Client: Which surface does this nanobody cover? The target is a putative gamma-glutamylcyclotransferase from Burkholderiales.

Target: MSLAIFTYGSLMFDPVWRRVVRGRYASAAAVLADHARYAVRDETYPGVVPQAGASVAGLLYFDVSADDVAALDAFEGNAYRRDQVTVTTADGKTYSAATYLFLNGADLTGDPWLPEAFRMERFLATYCRERLSE

Starting nanobody: QVQLVESGGGLVQAGGSLRLSCAASGRTDSTFYMGWFRQAPGKERDIVAAIVFSDDKTYYADSVKGRFTISRDNAKNTVYLQMNSLKPEDTAVYYCNAQYGDVEENKLGFSWGQGTQVTVSS

Consultant: It covers alanine-rich strands around target A29 and A57, plus a loop and helix from D111 to A117. Numbering runs sequentially along each chain, without an antibody scheme. All structures and binding changes here are computed, not measured.

Client: What does N106L do in the binder's CDR3?

Consultant: It ranks about level with the start, which remains the baseline. Leucine keeps the backbone hydrogen bond to target A29 and the contact with A28, and adds A90 and D91, to no evident benefit.

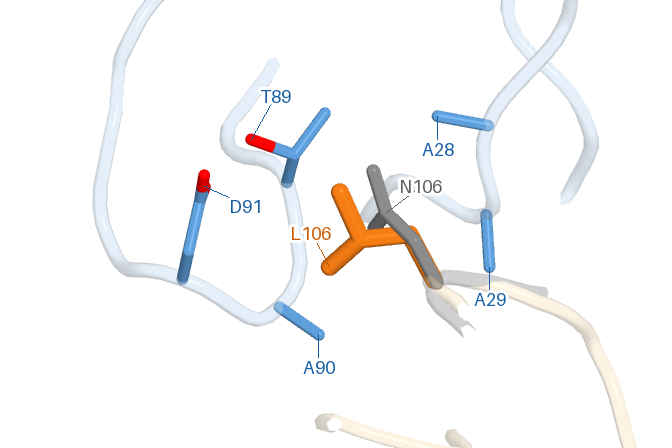
N106L near target A28, A29, A90 and D91, with the old side chain gray, the new orange and target residues blue. The close-ups each come from a single predicted structure, whose polar contacts are dashed; the text follows the consensus of the predictions, so the two can differ.

Client: And G101L, in the same loop?

Consultant: This mutant ranks better and becomes the baseline. Glycine has no stable contact, whereas leucine rests against target A29 and A90, probably covering nonpolar surface that these small residues leave open.

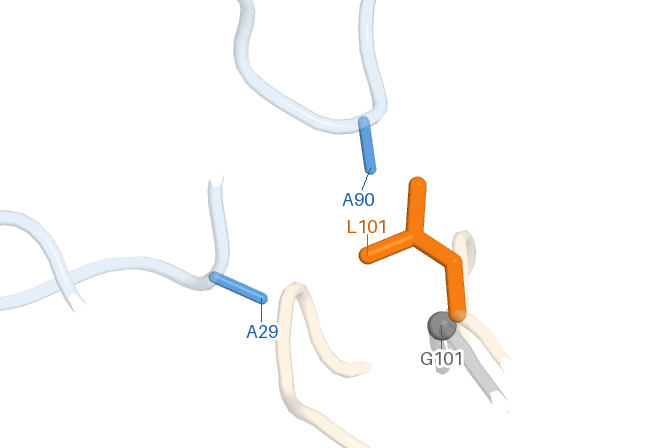
G101L beside target A29 and A90.

Client: What about L108E, also in CDR3?

Consultant: It scores far below the baseline. Leucine nestles against target A29, A57, G58 and L59, while glutamate only grazes M12, A29 and G58. A charge is probably costly on this nonpolar patch.

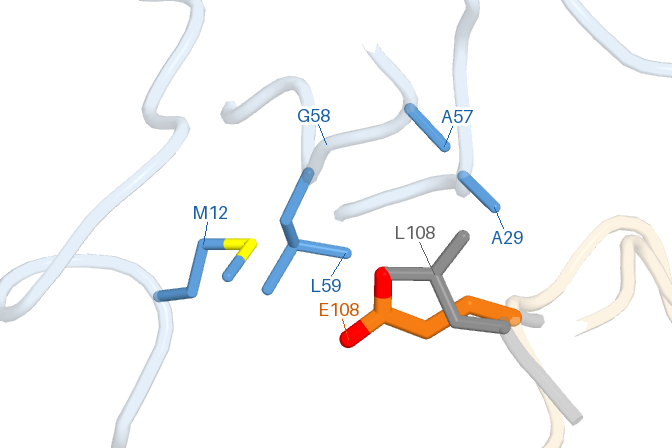
L108E among target M12, A29, A57, G58 and L59.

Client: How does S54V+D55N fare in CDR2?

Consultant: It ranks worse. Valine lacks the hydroxyl that bonds to the target's S55 backbone, and asparagine loses aspartate's hydrogen bond to target Q51 and most of its contact with A54. Either edit could be responsible.

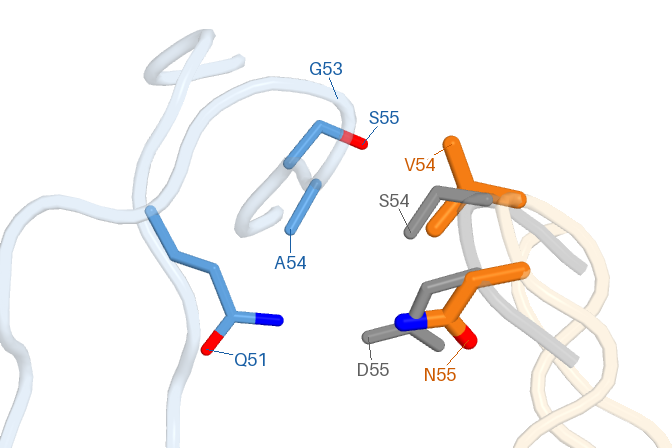
S54V+D55N near target Q51, A54 and S55.

Client: And S54K alone?

Consultant: That is expected to reduce affinity. Lysine lies along target G53, A54 and S55 but gives up the backbone hydrogen bond, which seems to matter more than extra contact.

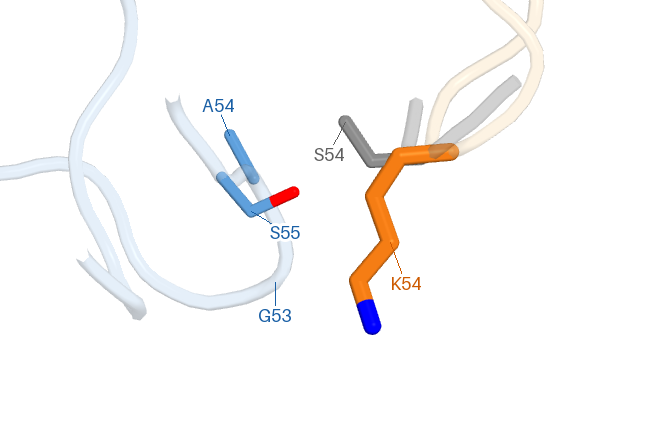
S54K beside target G53, A54 and S55.

Client: What happens with Y33W+L108N?

Consultant: It ranks far worse, and the binder cannot be placed reliably. In the baseline, CDR1's Y33 lies against target L114 and P115 and bonds to the E116 backbone. Tryptophan may upset that fit, or asparagine may be too polar to replace L108.

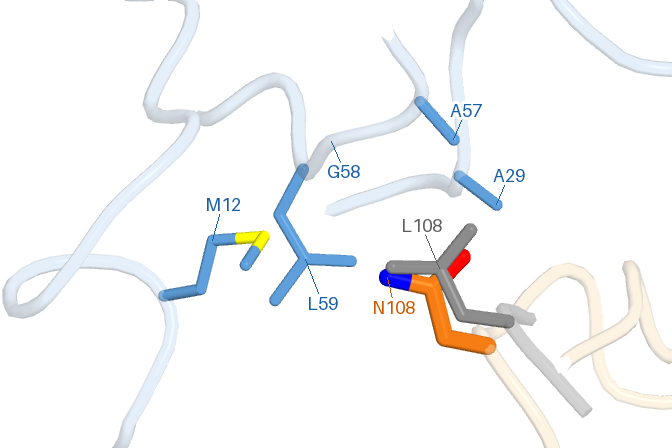
L108N near target M12, A29, A57, G58 and L59.

Client: And L108R+F110P?

Consultant: This scores far below the baseline, with no dependable placement. Arginine brings charge to leucine's nonpolar site, while proline removes a ring that covers target P115 and E116 and may distort CDR3. Their effects cannot be separated.

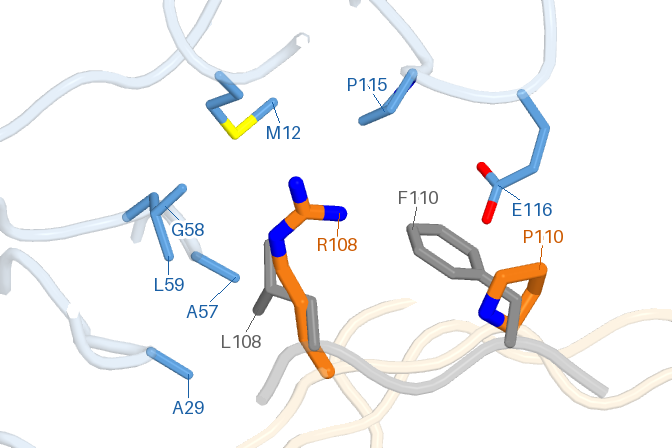
L108R+F110P with target A29, A57, G58, P115 and E116.

Client: How about L101Y+N106M?

Consultant: It is expected to reduce affinity sharply. Tyrosine still meets target A29 and A90 and adds a hydrogen bond to the A29 backbone. Methionine keeps its backbone pairing but loses target A28, and binder L108 loses target A57. These modest changes don't explain so large a drop.

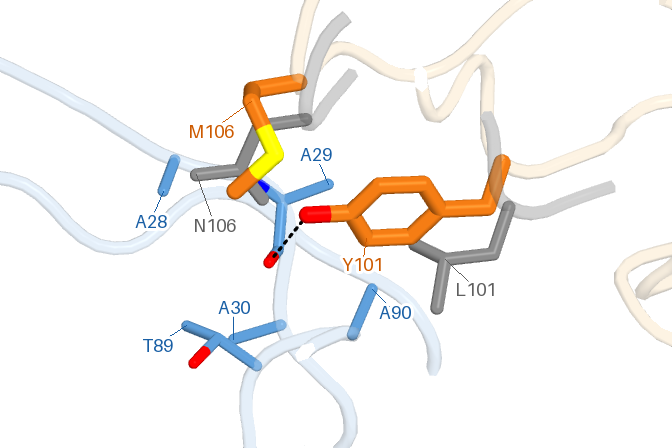
L101Y+N106M near target A28, A29 and A90.

Client: Does V103A in CDR3 change anything?

Consultant: The ranking is essentially unchanged, so the baseline keeps valine. Alanine only brushes target A90, suggesting that valine's closer contact there contributes little.

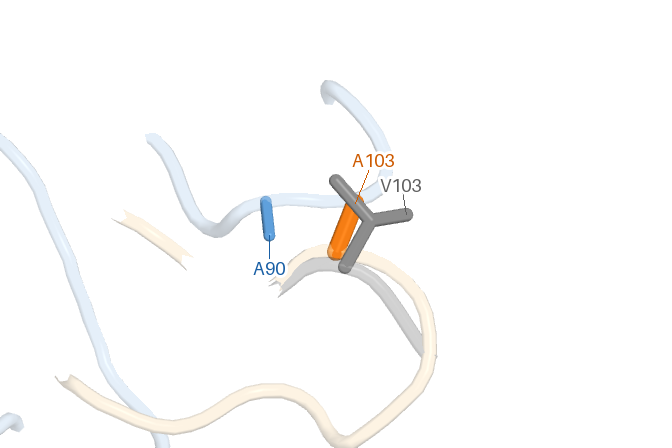
V103A beside target A90.

Client: What about F32D+F110N?

Consultant: It is expected to enhance affinity, and both edits join G101L in the baseline. In CDR1, D32 keeps target A57 and trades contact with V31 for a salt bridge to R37. Binder N110 replaces ring contacts on target P115 and E116 with a hydrogen bond to E116. Binder L101 also gains target A30 and V31, and binder Y59 gains L114. Polar partners plausibly suit the two charged target residues, though neither edit can be credited alone.

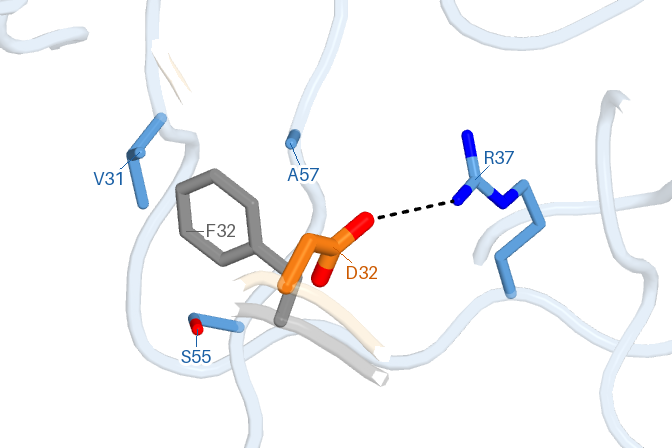
F32D with target V31, R37, S55 and A57.

Client: And L101R+V103A?

Consultant: That mutant ranks far worse, and its binding geometry is uncertain. Since V103A alone is neutral on the earlier baseline, arginine is the likelier cause, putting a charge where leucine covers target A29, A30, V31 and A90.

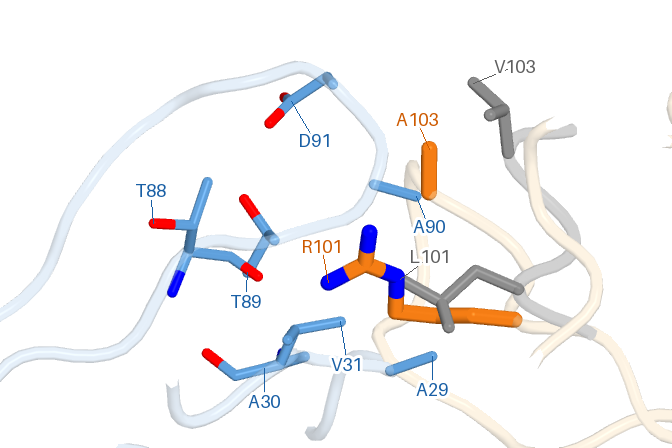
L101R+V103A laid onto the earlier design's pose, near target A29, A30, V31 and A90.

Client: How does D32Y+L108I compare?

Consultant: It scores below the baseline. Tyrosine spreads over target S55, V56 and A57 and bonds to the S55 backbone, but forfeits the R37 salt bridge. Isoleucine holds only target G58, and binder L101 loses target A29, A30 and A90. Both the lost charge pair and looser CDR3 packing may contribute.

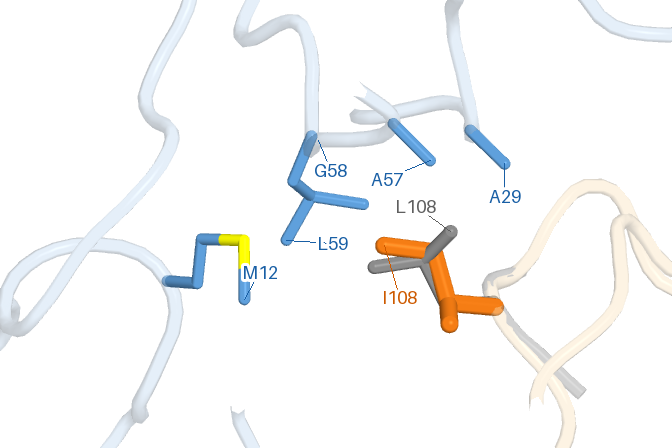
L108I among target M12, A29, A57, G58 and L59.

Client: What does K57E do in CDR2?

Consultant: It ranks worse. Lysine leans on target P112, whereas glutamate just skims G110 and P112. Lysine's longer hydrocarbon stem may suit the proline ring, though the charge reversal could also matter.

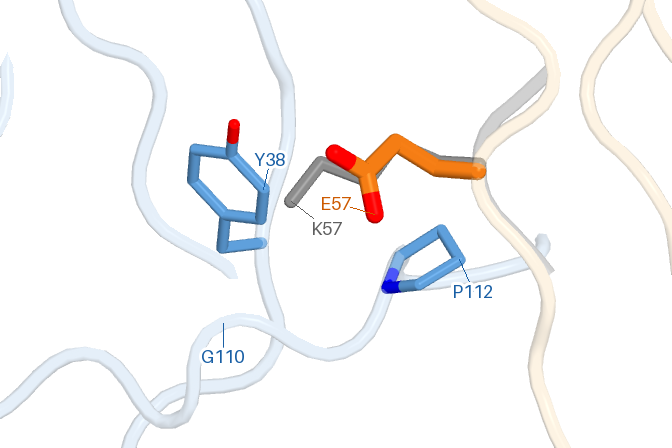
K57E near target Y38, G110 and P112.

Client: And D32F+Q99D?

Consultant: The pair is expected to reduce affinity. Phenylalanine regains target V31 but loses the R37 salt bridge. In CDR3, Q99 contacts target P115, while aspartate puts a negative charge near E116. Either electrostatic change could account for the drop.

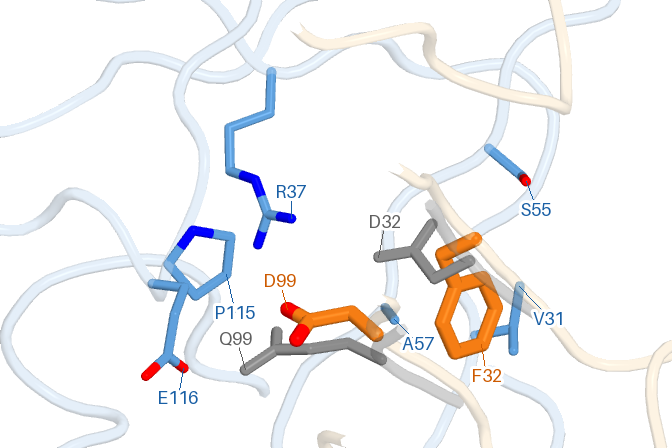
D32F+Q99D with target V31, R37, A57, P115 and E116.

Client: What about Y59R+L101Y?

Consultant: It scores below the baseline. In CDR2, arginine bonds to the target's P112 backbone but loses L114. Y101 bonds to the target's A30 backbone and swaps A90 for A57, while binder I47 loses target A117. The added hydrogen bonds apparently don't repay the altered packing.

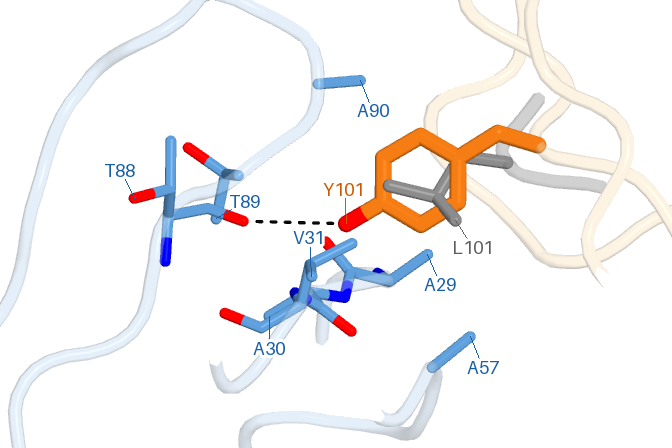
L101Y near target A29, A30, V31, A57 and A90.

Client: How does Y33F+D55E fare?

Consultant: It ranks far worse, with no trustworthy arrangement to inspect. Phenylalanine lacks the hydroxyl that reaches the target's E116 backbone, a plausible cause, but the longer glutamate might also fit poorly beside target A54.

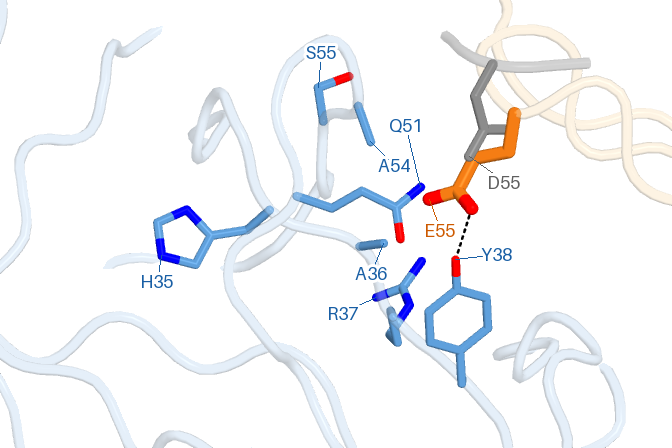
D55E near target R37, Q51, A54 and S55.

Client: And Y33L+L108F?

Consultant: This is expected to reduce affinity greatly. L33 loses the bond to target E116 and scarcely reaches L114 and P115. F108 exchanges target A29 for M12, and binder L101 loses target A30 and V31. The missing tyrosine, the bulkier F108 or both may be at fault.

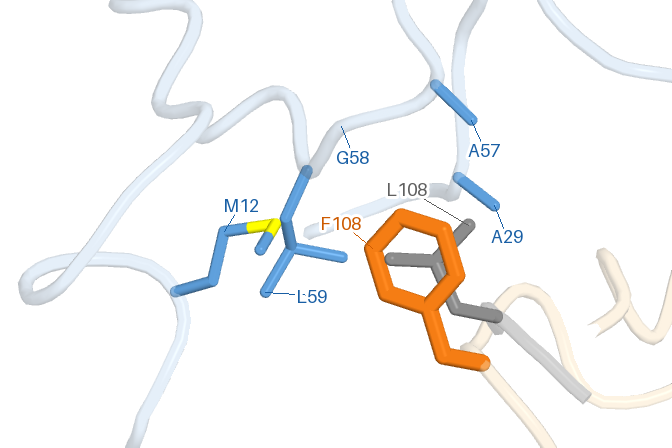
L108F among target M12, A29, A57, G58 and L59.

Client: Which design comes out best overall?

Consultant: G101L+F32D+F110N, which ranks better than the start and has a confidently predicted interface.

Its sequence: QVQLVESGGGLVQAGGSLRLSCAASGRTDSTDYMGWFRQAPGKERDIVAAIVFSDDKTYYADSVKGRFTISRDNAKNTVYLQMNSLKPEDTAVYYCNAQYLDVEENKLGNSWGQGTQVTVSS

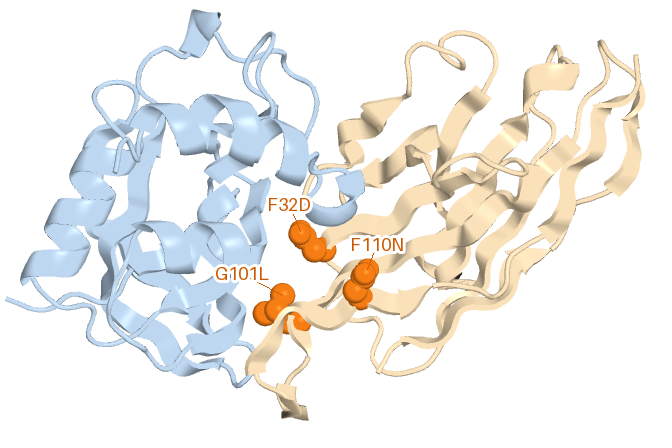
The final complex, with the target pale blue, the binder pale orange and side chains that differ from the start as orange spheres.

Client: So what does this target want from a binder?

Consultant: The predictions favor leucines at binder 101 and 108, covering the small nonpolar residues around target A29. As a pair, they favor aspartate at 32 facing target R37 and asparagine at 110 facing target E116. They also favor keeping binder S54 for its hydrogen bond to the target backbone and K57 against target P112. Binder Y33 and Y59 appear to suit the surface around target L114, though that evidence comes only from paired edits. Binder 103 tolerates alanine, and 106 tolerates leucine, perhaps because its hydrogen bond uses the backbone.

The predictions disfavor charge at binder 101 or 108 and an acid at 57, and possibly an acid at 99 or tyrosine at 101. Every mutant replacing Y33 or L108 ranks worse, so even similar side chains there call for caution.